The target is an HTH merR-type domain-containing protein.

Target sequence: MNLTIGKLAKSCNINVETIRYYQRIGLMRIPESTQSYRYYHQQDLETLSFIQKAKDAGLQLNEIKELLTLNLEDRVEVRHVIEQRLNKIDERIQELQGLKLRLSTWLDECKTTENECCPILMELKQQATTST

Starting binder sequence: GPEELEDLIDAAFDAFIEGGIRDREEAERYFAERLAGVEDEAERRRLMKALQFAADVVIEAQQ

Structure prediction before any mutation:
Amino acid sequence: MNLTIGKLAKSCNINVETIRYYQRIGLMRIPESTQSYRYYHQQDLETLSFIQKAKDAGLQLNEIKELLTLNLEDRVEVRHVIEQRLNKIDERIQELQGLKLRLSTWLDECKTTENECCPILMELKQQATTST
Amino acid sequence: GPEELEDLIDAAFDAFIEGGIRDREEAERYFAERLAGVEDEAERRRLMKALQFAADVVIEAQQ
Repeated sequence: MNLTIGKLAKSCNINVETIRYYQRIGLMRIPESTQSYRYYHQQDLETLSFIQKAKDAGLQLNEIKELLTLNLEDRVEVRHVIEQRLNKIDERIQELQGLKLRLSTWLDECKTTENECCPILMELKQQATTST
Repeated sequence: GPEELEDLIDAAFDAFIEGGIRDREEAERYFAERLAGVEDEAERRRLMKALQFAADVVIEAQQ
């Protein structure tokens, strides 16, 4: 299979510039030119597929780059990458739960008081100071 | 031309990689400062559009 970068991008439903960005950060190879074109092979399609599947599973590009360097038998190294990602996901969940609680509290206060001033807008319009 | 645009997009990618720019608003402020010295309005707009496109690519790729 010999694809131009445009055909490769179309096959994966992504921008050509996304492939170029992946190449610039070392996620994908840059093939040698033959005259005025670079040709991509089945391996490149498989690398793009790997990247897309890993992103869908919640991995970040730096983690995906690390995984691309590993072999099927590198179970300890793969587990380490996944464990670190899970920790980051837990951190994000805690942040979102905090956001949800804050907004829910503001909304409940707004619903249960007959205050002429909107408590939500009062909080957001406070003069900027050092946050706690 | 196409080669000039490609080089500009690459320079924008480098700014994200080396500069630690992580969101669209930060990117737009950074690019506006870089382009403030470009006197030709049409040229400035063209350059800003290319840089905004590069920012969108990076942000989408990192999702």

Every structure and binding effect described here is a computational prediction, not a measurement.

## Trial 1: positions 13 and 63

The bottom line on changing the binder's phenylalanine 13 to valine and glutamine 63 to lysine was far poorer predicted binding. Phe13 had rested against target Tyr21 and Arg24, while Gln63 only grazed target Lys55. No reliable complex emerged, plausibly because valine could not fill the ring's space. The starting design remained the baseline.

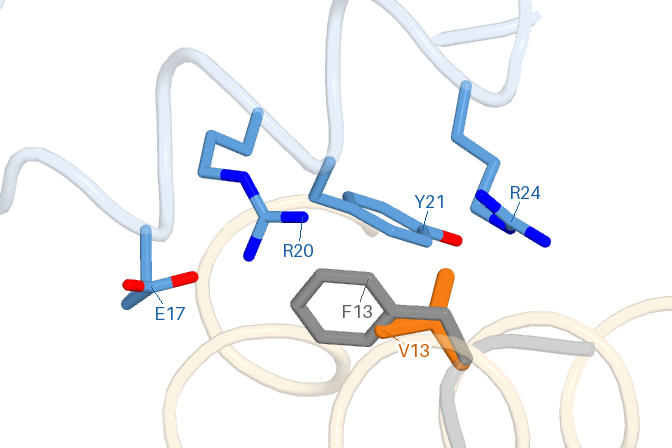
Phenylalanine 13 (gray) to valine (orange), overlaid on the earlier pose, with target Glu17, Arg20, Tyr21 and Arg24 in blue. The close-ups each come from a single predicted structure, whose polar contacts are dashed; the text goes by what most predictions agree on, which may be fewer bonds.

## Trial 2: positions 5 and 26

Leucine 5 to methionine and glutamate 26 to alanine rendered the binder more potent than the baseline in the prediction. Neither position consistently touched the target, before or after. Elsewhere, binder Ile17 gained contact with target Arg24, binder Val57 lost target Thr18, and binder Glu6 approached the like-charged target Glu17. These shifts did not clearly explain the gain. Both substitutions were kept.

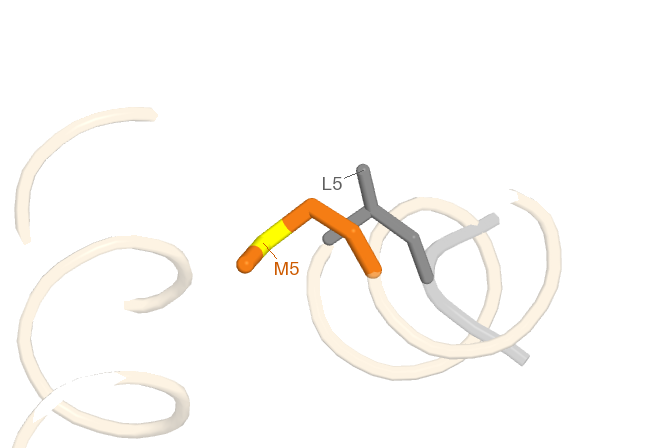
Leucine 5 to methionine, with no target residue near enough to draw.

## Trial 3: positions 13, 17, 57 and 61

With phenylalanine 13 to aspartate, isoleucine 17 to phenylalanine, valine 57 to isoleucine and alanine 61 to valine, the binder's modelled hold loosened. Its Asp13 hydrogen-bonded to target Tyr21 and paired with target Arg24, its Ile57 kept the same partners, and its Val61 added target Tyr22, Lys55 and Leu61. However, binder Phe17 lost isoleucine's contacts with target Tyr21, Arg24 and Ile25, and binder Asp10 lost its salt bridge to target Arg20. The losses apparently outweighed the gains, and the baseline stood.

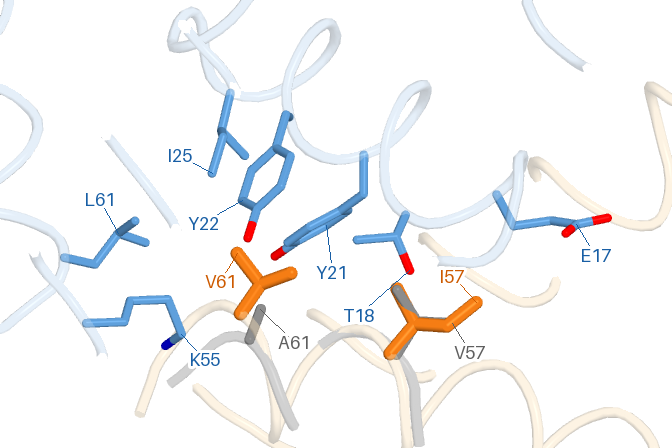
Alanine 61 to valine and valine 57 to isoleucine, near target Glu17, Tyr21, Tyr22, Lys55 and Leu61.

## Trial 4: positions 6, 14, 17 and 63

For glutamate 6 to leucine, aspartate 14 to glutamate, isoleucine 17 to leucine and glutamine 63 to leucine, the computed call was far worse. Binder Asp14 had formed a salt bridge with target Arg24, which binder Ile17 also touched. The variant could not be placed reliably and was dropped. Even conservative changes in length or branching may have disturbed that fit.

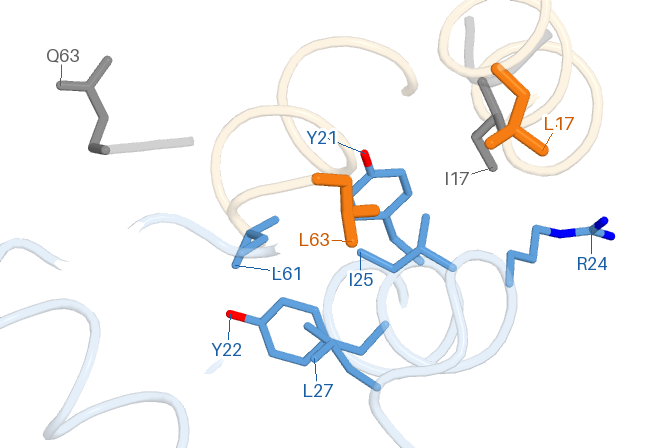
Glutamine 63 and isoleucine 17 to leucine, overlaid on the earlier pose near target Tyr21, Arg24, Ile25 and Leu61.

## Trial 5: positions 14, 57, 62 and 63

Aspartate 14 to glutamate, valine 57 to glycine, glutamine 62 to asparagine and glutamine 63 to alanine greatly weakened predicted affinity. No credible binding mode remained, and none was kept. Glycine removed a side chain that had lain against target Glu17 and Tyr21 and may have destabilized the binder's third helix, though the longer acid at position 14 was also suspect.

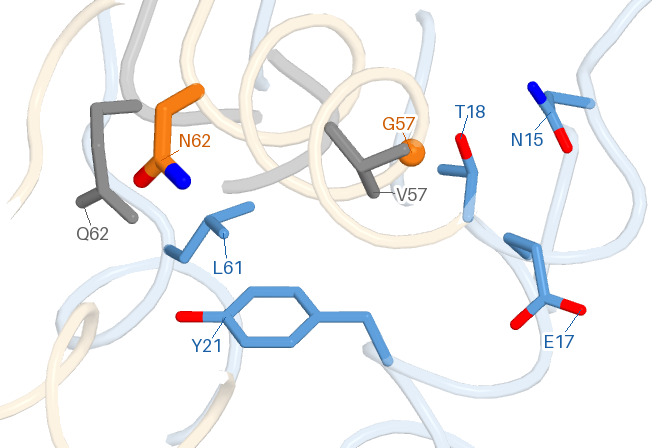
Valine 57 to glycine and glutamine 62 to asparagine, near target Glu17, Thr18, Tyr21 and Leu61.

## Trial 6: positions 6, 13, 14 and 61

The bottom line on glutamate 6 to isoleucine, phenylalanine 13 to tryptophan, aspartate 14 to asparagine and alanine 61 to asparagine was much poorer computed binding. The complex became uncertain, and the baseline stayed. Binder Asn14 lacked the charge that had paired with target Arg24, while the larger residues at 13 and 61 may have crowded target Tyr21.

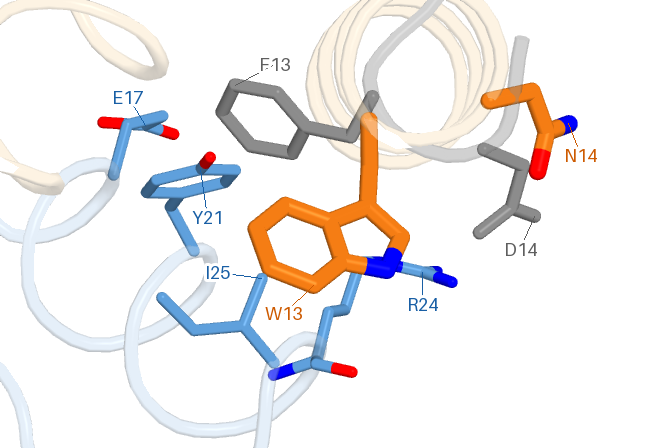
Phenylalanine 13 to tryptophan and aspartate 14 to asparagine, overlaid on the earlier pose near target Tyr21 and Arg24.

## Trial 7: positions 10 and 13

Aspartate 10 to valine and phenylalanine 13 to leucine were predicted to render the binder far less potent. Its Asp10 had formed salt bridges with target Arg20 and Arg24. Losing both that charge and the neighbouring ring probably undermined the site, but no dependable structure showed how. Both were discarded.

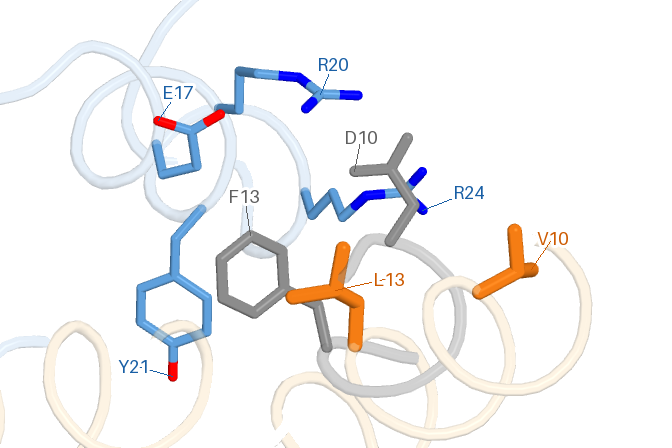
Phenylalanine 13 to leucine and aspartate 10 to valine, overlaid on the earlier pose near target Arg20, Tyr21 and Arg24.

## Trial 8: positions 17 and 57

With isoleucine 17 to histidine and valine 57 to phenylalanine, the predicted hold loosened sharply. Both original binder residues had met target Tyr21, and a polar ring and a bulky one may have fitted there less well than branched aliphatic groups. The variant found no convincing placement and was set aside.

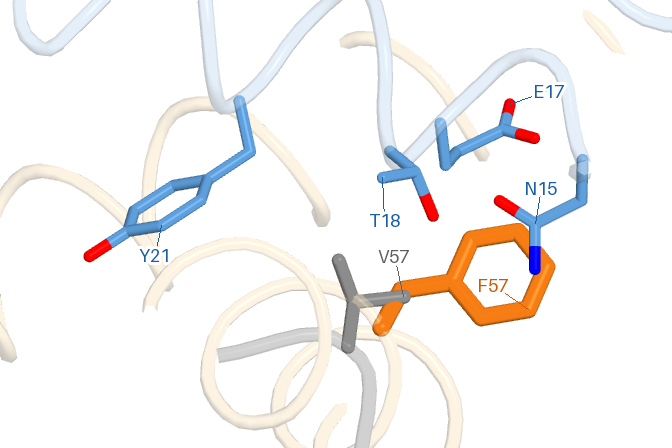
Valine 57 to phenylalanine, overlaid on the earlier pose near target Asn15, Glu17, Thr18 and Tyr21.

## Trial 9: position 62

For glutamine 62 to asparagine, the computed call was better. In the baseline, Gln62 only brushed target Tyr21 and Leu61, whereas Asn62 hydrogen-bonded to that tyrosine. Glutamine had made such a bond in the starting design, so the shorter amide may simply have held it more readily. The substitution joined the baseline, and its benefit suggested that the loss in trial 5 came from its companions.

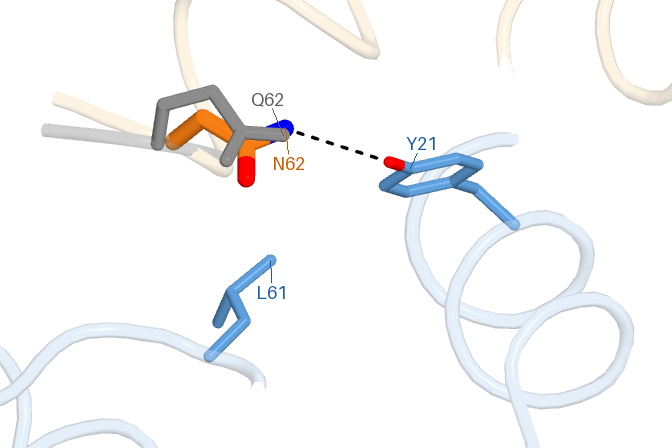
Glutamine 62 to asparagine, near target Tyr21 and Leu61.

## Trial 10: positions 6, 14, 58 and 62

Glutamate 6 to aspartate, aspartate 14 to glutamate, valine 58 to tryptophan and asparagine 62 to phenylalanine severely weakened expected affinity. The acids that had paired with target Arg20 and Arg24 changed length, and large rings replaced a compact contact and a hydrogen bond at target Tyr21. Either could explain the lack of a trustworthy complex. The baseline stood.

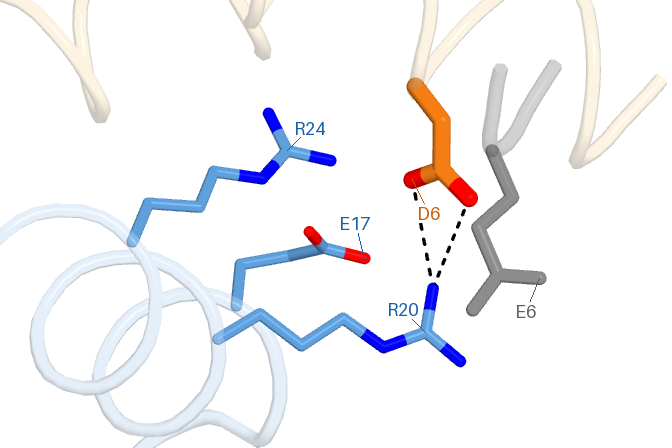
Glutamate 6 to aspartate, near target Glu17, Arg20 and Arg24.

## Trial 11: positions 13 and 57

The bottom line on phenylalanine 13 to tryptophan and valine 57 to tryptophan was far poorer modelled binding. Both binder positions already pressed against target Glu17 and Tyr21, probably leaving too little room for a pair of indoles. The variant had no clear bound arrangement and was dropped.

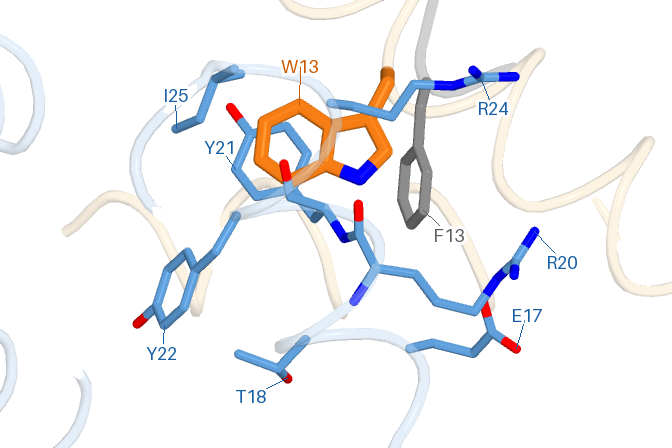
Phenylalanine 13 to tryptophan, overlaid on the earlier pose near target Glu17, Tyr21 and Arg24.

## Trial 12: positions 6 and 10

Glutamate 6 to threonine and aspartate 10 to asparagine rendered the binder much less potent in the prediction. Both acids had paired with target Arg20, and binder Asp10 also with target Arg24. The neutral replacements gave no reliable complex, suggesting that polarity could not stand in for charge. Neither was kept.

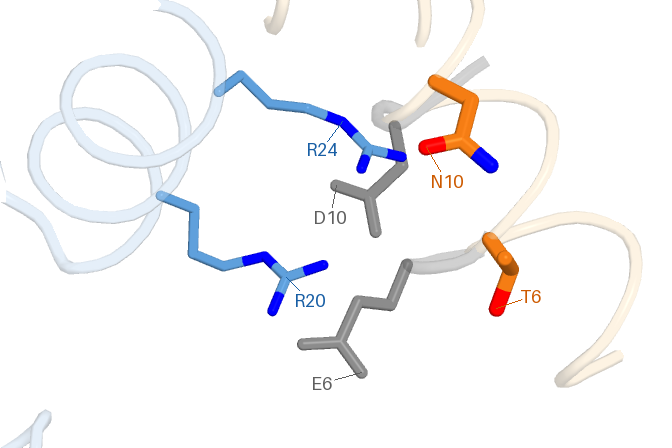
Aspartate 10 to asparagine and glutamate 6 to threonine, overlaid on the earlier pose near target Arg20 and Arg24.

## Trial 13: positions 10 and 63

With aspartate 10 to tryptophan and glutamine 63 to valine, the computed hold slackened greatly. Placement became uncertain, and the baseline stayed. Binder Gln63 had only skimmed target Lys55, making removal of the salt-bridging aspartate the likelier cause.

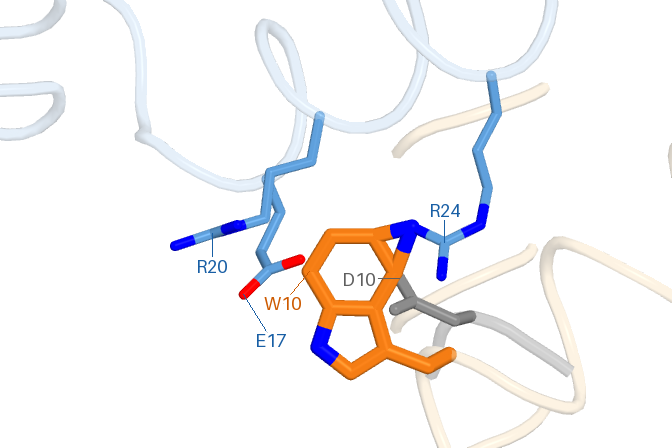
Aspartate 10 to tryptophan, near target Glu17, Arg20 and Arg24.

## Trial 14: position 10

For aspartate 10 to tryptophan alone, the predicted call was far worse. This substitution sufficed to leave no dependable complex and was rejected. Lost pairing with target Arg20 and Arg24, added bulk, or both could have been responsible.

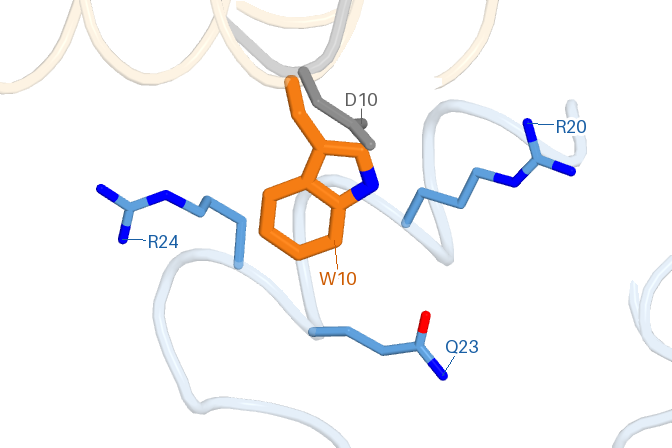
Aspartate 10 to tryptophan, near target Arg20, Gln23 and Arg24.

## Trial 15: positions 7, 39, 53 and 63

Aspartate 7 to glutamate, glutamate 39 to serine, phenylalanine 53 to isoleucine and glutamine 63 to arginine improved predicted affinity. Binder positions 7 and 39 made no lasting target contact in either form. Ile53 touched target Glu17 more lightly than phenylalanine had, and Arg63 grazed target Gln60 as well as Lys55. These contacts offered no clear explanation, and no single substitution could be credited. All entered the baseline.

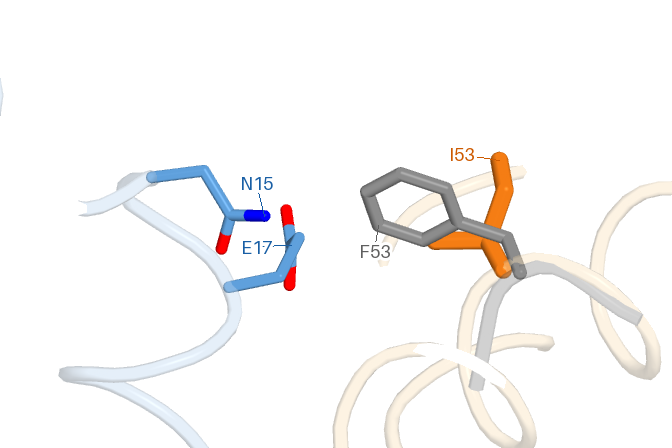
Phenylalanine 53 to isoleucine, near target Asn15 and Glu17.

## Trial 16: position 6

The bottom line on glutamate 6 to arginine was essentially unaffected predicted binding. Binder Glu6 had paired with target Arg20 while lying near the like-charged target Glu17. Arg6 instead rested against target Arg20 despite their shared charge, so gains and penalties may have cancelled. The baseline kept glutamate.

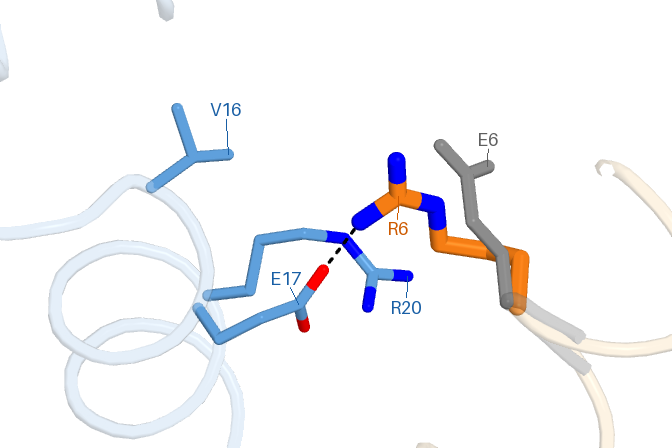
Glutamate 6 to arginine, near target Val16, Glu17 and Arg20.

## What the target wants

The best design came from trial 15, included the substitutions from trials 2 and 9, and was predicted to bind far better than the start.

Final binder sequence: GPEEMEELIDAAFDAFIEGGIRDREAAERYFAERLAGVSDEAERRRLMKALQIAADVVIEANR

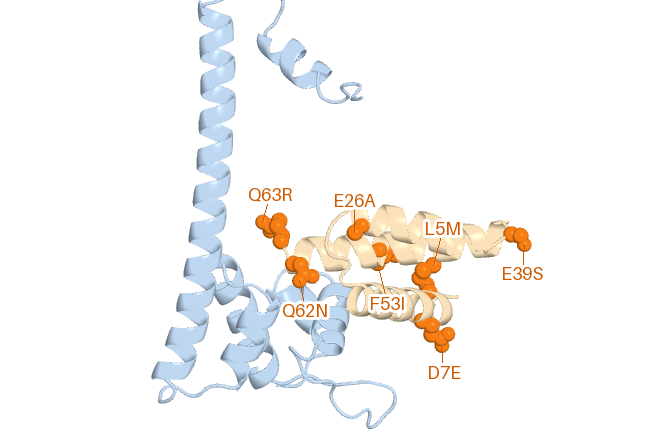
The final complex, with the target pale blue, the binder pale orange and side chains that differ from the start as orange spheres.

The predictions favored surrounding target Tyr21 with closely fitted hydrophobic groups: the binder's Phe13 ring, branched Ile17, Val57 and Val58, and small Ala61, whose backbone also hydrogen-bonded to target Lys55. A short amide at binder position 62 supplied a hydrogen bond to the tyrosine, and binder Ile9 lay against target Glu17. They also favored short acids, binder Asp10 and Asp14, facing target Arg24, whereas binder position 6 tolerated charge reversal.

The predictions argued against removing the charge at binder position 10 or adding bulk around target Tyr21. Every variant altering binder position 10, 13, 14, 17 or 57 fared worse, although among these only aspartate 10 to tryptophan was tested alone. The computed gains came from preserving that core and adjusting its rim or positions away from the interface.